# Fitting a minibinder to a bacterial alpha-amylase

This site on a bacterial alpha-amylase poses a mixed chemical problem. Its strands offer backbone groups that need hydrogen-bond partners, while hydrophobic side chains lie close to charged ones. A binder has to cover the greasy patches without stranding the polar groups beside them.

Target sequence: MGNEKGNYDLLMGLDVNFNNEAVKAELNKWRDWYIGQTNVDGFRLDALKHITPSFFNDWIEKLRKQRDESFMIVGEFWSAEVEVLMNYIQTTNGRIQLFDVPLQHKFSKASTSGDSFDMRSLMNDTLTSRCPELSITFVENHDTQPYQSLLSPVEPWFRPMAYAFILLREQGIPCVFYPAVYKASYDAEKNGEKTPIVMWPVLGIEQLLFARQHAAYGKQRDFFISEHTIGWTREGTIDHPNSGLAVLMTNGSGGRHFLEMGSKHAGKQMTNLIGGFDEQVKVDENGWAEFPVKDGALSVWVAEELLEAH

Starting minibinder, 70 residues: MKEAQKELLREFASEIFGEDIDDWTASAIVSDDDPRVQQGVLYTPDGQPIMIELVLSPEALEELLERARR

Predicted starting complex, target first:
Amino acid sequence: MGNEKGNYDLLMGLDVNFNNEAVKAELNKWRDWYIGQTNVDGFRLDALKHITPSFFNDWIEKLRKQRDESFMIVGEFWSAEVEVLMNYIQTTNGRIQLFDVPLQHKFSKASTSGDSFDMRSLMNDTLTSRCPELSITFVENHDTQPYQSLLSPVEPWFRPMAYAFILLREQGIPCVFYPAVYKASYDAEKNGEKTPIVMWPVLGIEQLLFARQHAAYGKQRDFFISEHTIGWTREGTIDHPNSGLAVLMTNGSGGRHFLEMGSKHAGKQMTNLIGGFDEQVKVDENGWAEFPVKDGALSVWVAEELLEAH
Amino acid sequence: MKEAQKELLREFASEIFGEDIDDWTASAIVSDDDPRVQQGVLYTPDGQPIMIELVLSPEALEELLERARR
Repeated sequence: MGNEKGNYDLLMGLDVNFNNEAVKAELNKWRDWYIGQTNVDGFRLDALKHITPSFFNDWIEKLRKQRDESFMIVGEFWSAEVEVLMNYIQTTNGRIQLFDVPLQHKFSKASTSGDSFDMRSLMNDTLTSRCPELSITFVENHDTQPYQSLLSPVEPWFRPMAYAFILLREQGIPCVFYPAVYKASYDAEKNGEKTPIVMWPVLGIEQLLFARQHAAYGKQRDFFISEHTIGWTREGTIDHPNSGLAVLMTNGSGGRHFLEMGSKHAGKQMTNLIGGFDEQVKVDENGWAEFPVKDGALSVWVAEELLEAH
Repeated sequence: MKEAQKELLREFASEIFGEDIDDWTASAIVSDDDPRVQQGVLYTPDGQPIMIELVLSPEALEELLERARR
């Protein structure tokens, strides 16, 4: 108890030895007390590999009985092997939602492989494909940056595609890293010297967030056009007027591809939200439209009326 | 602390999504690792989630802590 930095540093300090049973016991008592005093809505647990899963089962069960069943537990288990995450989910009986590290590694690999990556395989062997209800999707976080412990960068040309993939699809809970929205800088340390790292916003991120808010609703249809080009549509819902969208992304040559919006959209004009097109795309009488995408790029299309309403 | 975190999340969301977020809900999530890392989930009225991860500057962290003392 002679900690000069107090309970704040004990909880937040990286120097706390989580492998010590006495330390684990005191930290658990502190967490239960802290939740009782602060009434937080959830915890993010960053070091799951070092703590026995059975410990969390009892702890979370008691916590949710004290609070409510919606108390959120989000964990980071850094493994690119989806079966490792699935085993953890099984052992914790689905009590902990996990970051989809396998998917993040797919984004990183896709971004560094150019056109040799099979775009149809992005969802293969991911937590989102296996257990979407427990998946938190992300592109980057505070640990994946240069000089950080979990370096797994997504190259700038692919970041807009990765964010479209997590924000505009039905599956998972997308997590946005704030430097994707705002230019940010932080000091990294190399050889005892601070070096500023500048992070640039994702091109089109504001439009992607707009589409998440207003357009990304309703039935999803997937289109696996080629090893280079994939897309999807969202049909929209009555509860979200003028909702629905179409997305194309390619790591190869651009082109034009038919996607099905659904018959509810027959005759509607779709406008380019992201992708650098000035043209409108009309949905035919059967609910299909031919959308373009540029070389190595993303295109996102929404109803013209959606933009007029906002 | 919970209310101060939710205020921060709403300020961030208001800047991005505009002022039409009064009927959204926010859930504050505390990290056990780094107090500068703040996370929360914003829900549209229909429950569509968007999780946001912030990394606070020292100045922003002090502002958060000051709000939490009220």

In the starting model, the binder's first strand pairs with target D41, G42 and R44, and its third strand with target P174, V176 and Y178. Its first helix rests against target V181, Y182 and L209.

All structures and effects on binding described here are computed predictions, not laboratory measurements. Each trial makes one or more swaps in the binder and is compared with the running best.

## Trial 1: E15T/I50D

With E15T/I50D, predicted affinity falls sharply. Binder E15, in the first helix, had hydrogen-bonded to target Y182, and I50, in the third strand, had rested against target R212. The variant cannot be placed reliably, so its contacts are unknown. Threonine may be too short to reach the tyrosine, and aspartate may put charge where a hydrophobic group is needed, but either swap could be responsible. Both are discarded.

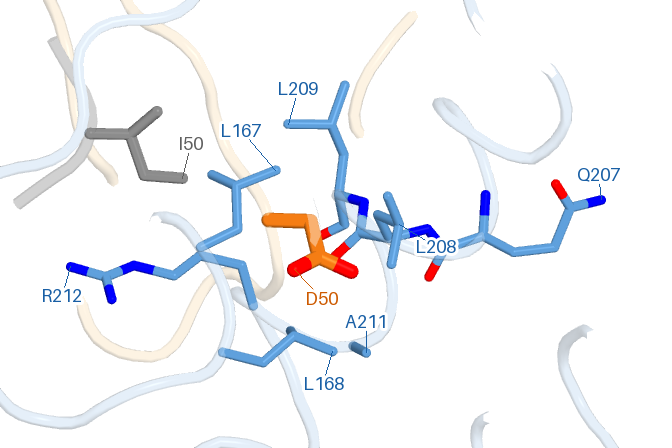
I50D near target L208, L209 and R212, with the variant laid onto the earlier pose; the old side chain is gray, the new one orange and target residues blue. Throughout, dashed lines are the polar contacts of just the one model drawn; the text follows the consensus of the predictions, so the two can differ.

## Trial 2: D33E

D33E leaves predicted affinity about level. This binder loop residue touches target D46, another acid. The longer glutamate keeps that contact and also approaches target D143, so the like-charge pairing is unrelieved. The starting design remains the running best.

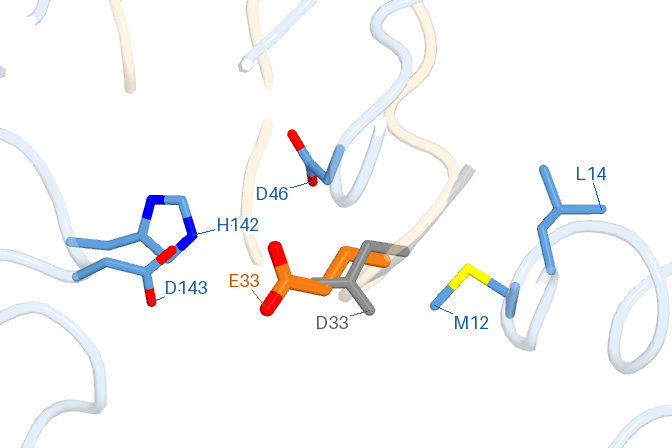
D33E beside target D46, H142 and D143.

## Trial 3: V30E/M51V

The modelled interaction gets much weaker with V30E/M51V. Both positions lie in binder strands that pair with the target's backbone. V30 had nestled against target Y34, V40 and F43, and M51 against target F99, I136 and C175.

No dependable binding arrangement emerges. Burying a glutamate is usually costly, and valine lacks methionine's reach, so both are plausible culprits. Neither is kept.

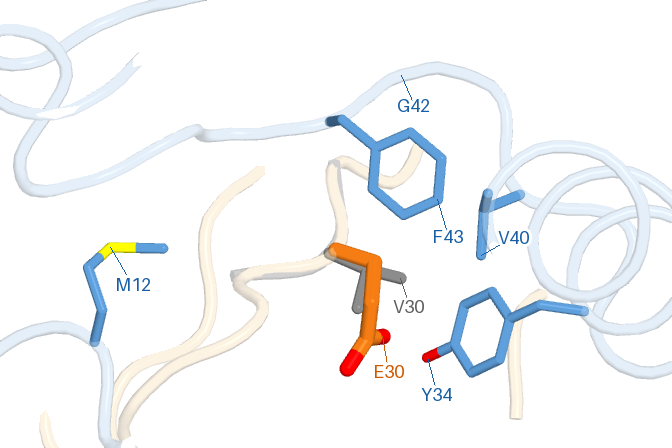
V30E among target Y34, V40, G42 and F43.

## Trial 4: D32P

Predicted affinity rises with D32P. In the loop after the binder's first strand, aspartate had touched target L45 and hydrogen-bonded to the backbone of target R44 and D46, while sitting near the negative charge of that D46. Proline gives these up and lies against target W30. Binder E15 and V30 also lose some packing.

Removing the repulsion and setting a nonpolar ring against tryptophan probably outweigh the lost hydrogen bonds, and proline may also stiffen the loop. This variant becomes the running best.

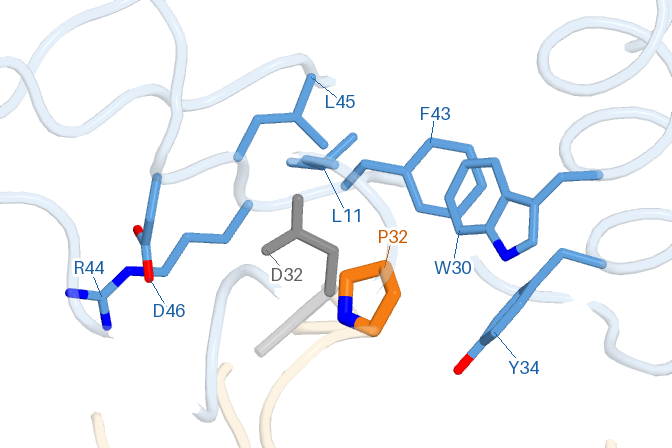
D32P with target W30, F43, R44, L45 and D46.

## Trial 5: S27L/Q39H

S27L/Q39H makes the modelled interaction stronger. Binder position 27, in the first strand, still touches target D41, and position 39, in the second, still touches target R44. Elsewhere, binder P32 gains contact with target L45 and E15 settles back against target Y182, while binder E53 loses its salt bridge to target R44.

Leucine offers more surface than serine, and histidine can stack on arginine, but the contacts do not show which swap helps. Both enter the running best.

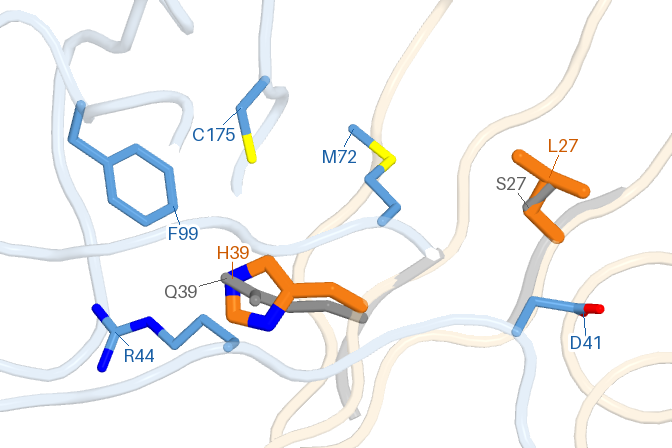
S27L and Q39H with target D41, R44, M72 and F99.

## Trial 6: E15D/D33S

Little changes in predicted affinity with E15D/D33S. The shorter aspartate at binder position 15 still touches target Y182 but loses the hydrogen bond. Serine at 33 replaces a like-charge pairing with a hydrogen bond to target D46. The effects may cancel, or both may be small. The running best stands.

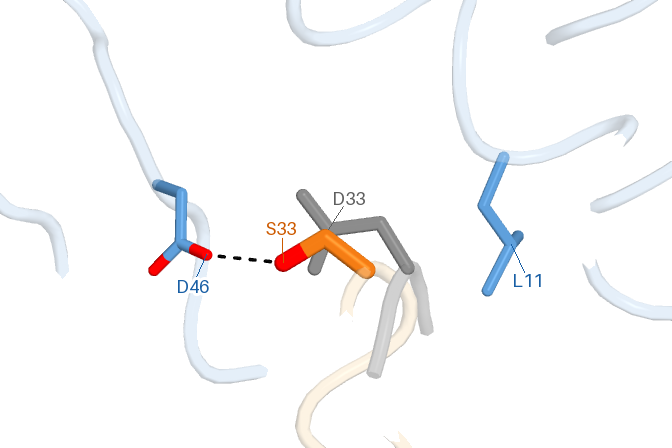
D33S near target L11 and D46.

## Trial 7: I29E/H39L

After I29E/H39L, the modelled interaction is far weaker. Binder I29, in the first strand, had covered target G42, F43, R44 and M72. Glutamate retains only R44, forming a salt bridge but also nearing the acidic target D46. Leucine at binder position 39 still touches R44.

The whole binder shifts: its T25 and A26 now meet the target strand, while its F12, W24 and L27 lose contacts. A salt bridge seems a poor substitute for isoleucine's packing, although H39L may share the blame. Both swaps are dropped.

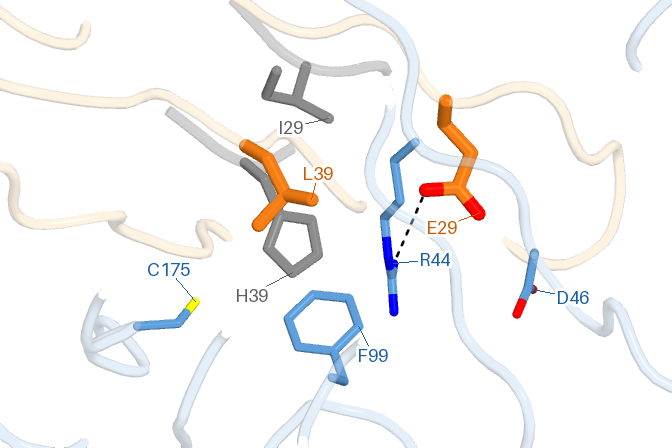
I29E and H39L near target R44, D46, F99 and C175, with the old binder laid onto the new pose.

## Trial 8: D46T/L54F

The modelled interaction holds steady with D46T/L54F. Threonine at binder loop position 46 preserves the hydrogen bond to target H240, suggesting that no charge is needed there. Phenylalanine in the third strand meets target Y178 as leucine did, while neighbouring binder V55 loses touch with that tyrosine. The larger ring finds no new partner, and neither swap is adopted.

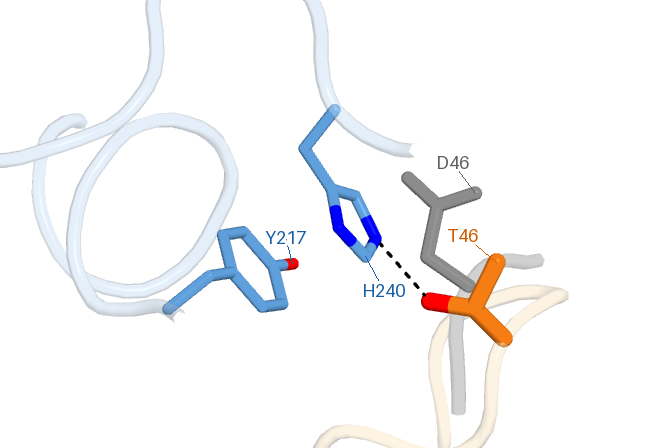
D46T beside target Y217 and H240.

## Trial 9: E19V/V55P

E19V/V55P lowers predicted affinity. Binder loop residue 19 only grazes the target, near Q213, before and after. In the third strand, V55 had contacted target H142, F177 and Y178, whereas proline keeps only Y178.

New contacts around binder residues 31 to 33 evidently do not compensate. V55P is the likelier cause, since it sheds packing and proline suits strands poorly, but it is not tested alone. The running best is unchanged.

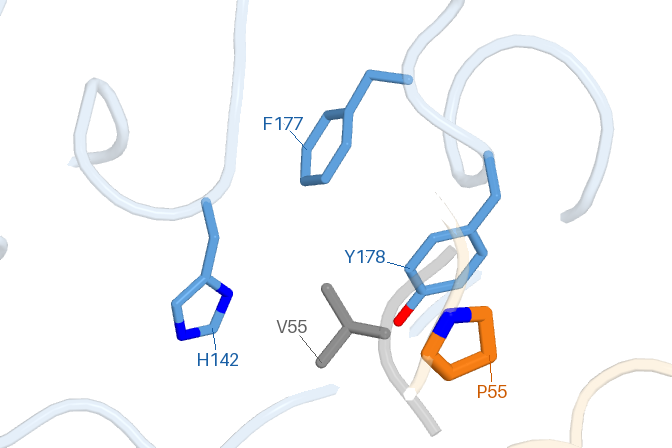
V55P with target H142, F177 and Y178.

## Trial 10: L27K/V30Q

Predicted affinity hardly moves with L27K/V30Q, both in the binder's first strand. Lysine keeps contact with target D41, reaches target M72 and hydrogen-bonds to the backbone of target S70. Glutamine preserves valine's packing and strand pairing, and adds a hydrogen bond to target Y34.

Position 30 can therefore hold a neutral polar group, at least alongside K27. This suggests that trial 3 suffered from glutamate's charge or from M51V, rather than from size at position 30. Neither swap is carried forward.

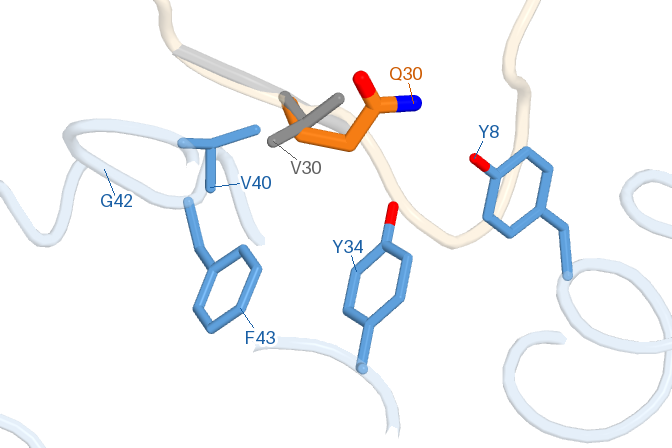
V30Q among target Y34, V40, G42 and F43.

## Trial 11: E53D

Shortening binder E53 to aspartate, E53D, weakens the modelled interaction. This third-strand residue keeps its backbone pairing with target V176 and Y178 and its contact with target F177. However, it loses target N141 and its hydrogen bonds to the side chain and backbone of target H142. Binder V55 also slips off target Y178. With charge unchanged, lost reach is the likely explanation. E53 stays.

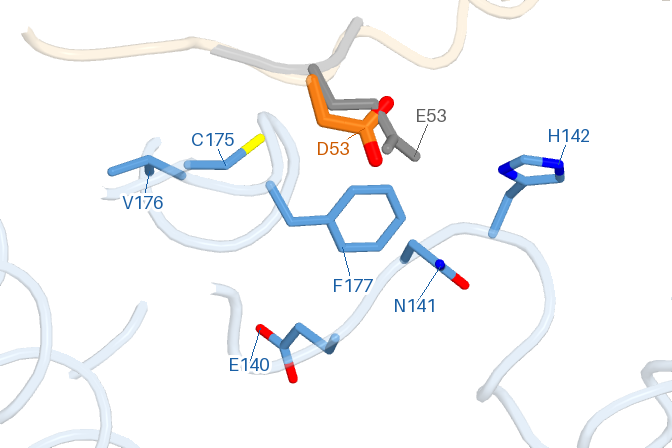
E53D near target N141, H142, V176 and F177.

## Trial 12: F12L/E53Q

F12L/E53Q gives much the same predicted affinity as the running best. Glutamine, as long as glutamate but neutral, preserves the contacts at binder position 53, including the hydrogen bonds to target H142. Together with trial 11, this suggests that length matters more than charge here.

In the first helix, leucine keeps target Y178 but lets go of target V181 and Y182. Nearby contacts loosen, while the binder's N-terminus gains others with target T38 and N39, possibly offsetting the loss. The pair is not retained.

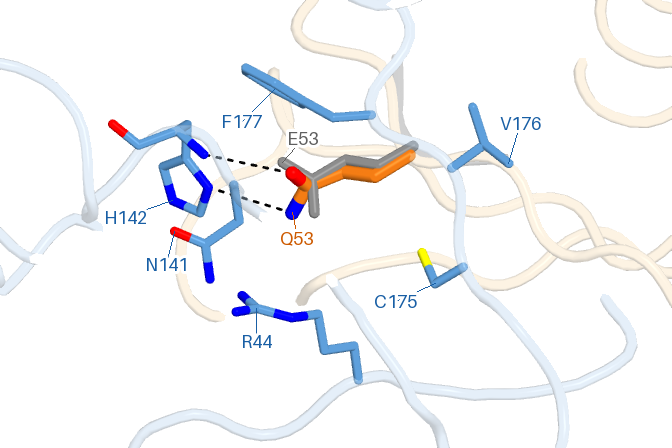
E53Q near target N141, H142, V176 and F177.

## Trial 13: D33S

On its own, D33S makes no clear difference to the modelled interaction. Serine again hydrogen-bonds to target D46, and binder P35 picks up target Y8. Relieving this repulsion apparently brings little, perhaps because water already screens the charges. It also suggests that E15D cost little in trial 6. D33 remains.

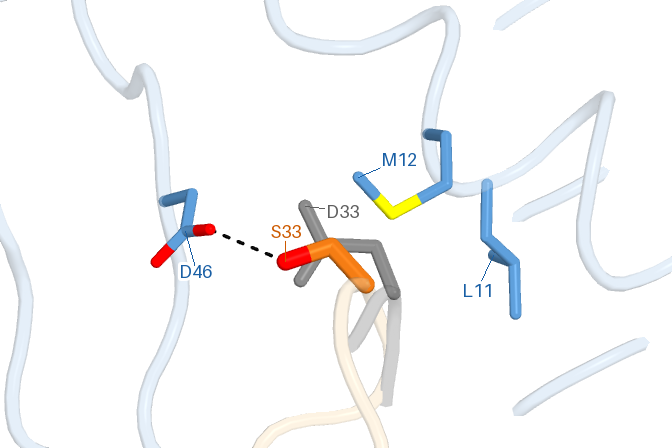
D33S with target L11, M12 and D46.

## Trial 14: D20E

With D20E, predicted affinity is essentially unchanged. Aspartate in this binder loop had no consistent target partner, and the longer glutamate reaches target Q213 with a hydrogen bond. Such a bond at the rim may merely replace one to water. The swap is not kept.

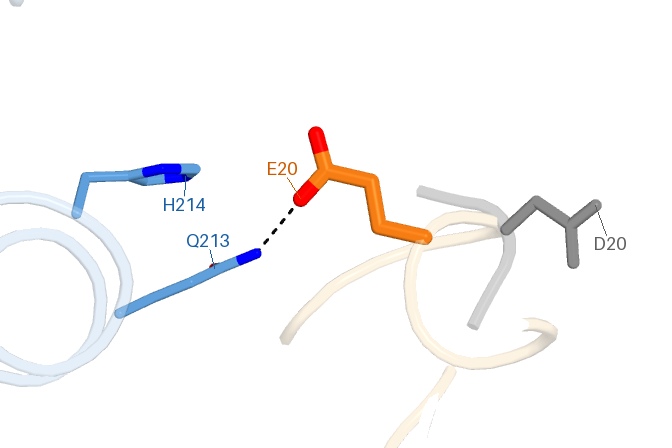
D20E near target Q213 and H214.

## The best design

The best design overall comes from trial 5 and carries S27L/D32P/Q39H. Its predicted affinity is far above that of the start, and its interface is modelled with confidence.

Final sequence: MKEAQKELLREFASEIFGEDIDDWTALAIVSPDDPRVQHGVLYTPDGQPIMIELVLSPEALEELLERARR

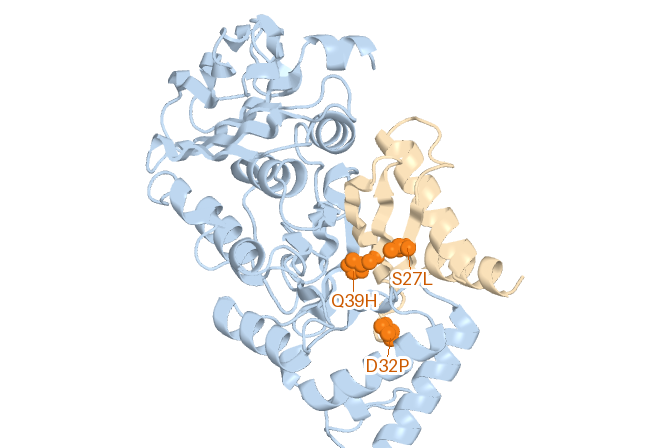
The final complex, with the target pale blue, the binder pale orange and the side chains that differ from the start as orange spheres.

## What this target wants

The predictions favor a binder that pairs backbones with two target strands, through binder positions 28 and 30 on one side and 51 and 53 on the other. They favor proline over aspartate at binder position 32, against target W30, and L27 with H39 as a pair. Position 53 appears to need a polar side chain long enough to reach target H142, either glutamate or glutamine.

Hydrophobic residues at binder positions 29, 50, 51 and 55 look worth keeping, though that evidence comes from paired swaps. Position 30 accommodates valine or, alongside K27, glutamine. Loop positions 20, 33 and 46 tolerate the polar alternatives tried, without predicted gain.

The models argue against acids at binder positions 29, 30 and 50, shortening 51 or 53, and proline at 55. Here an added hydrogen bond or salt bridge is no guarantee of higher predicted affinity, especially when it costs packing.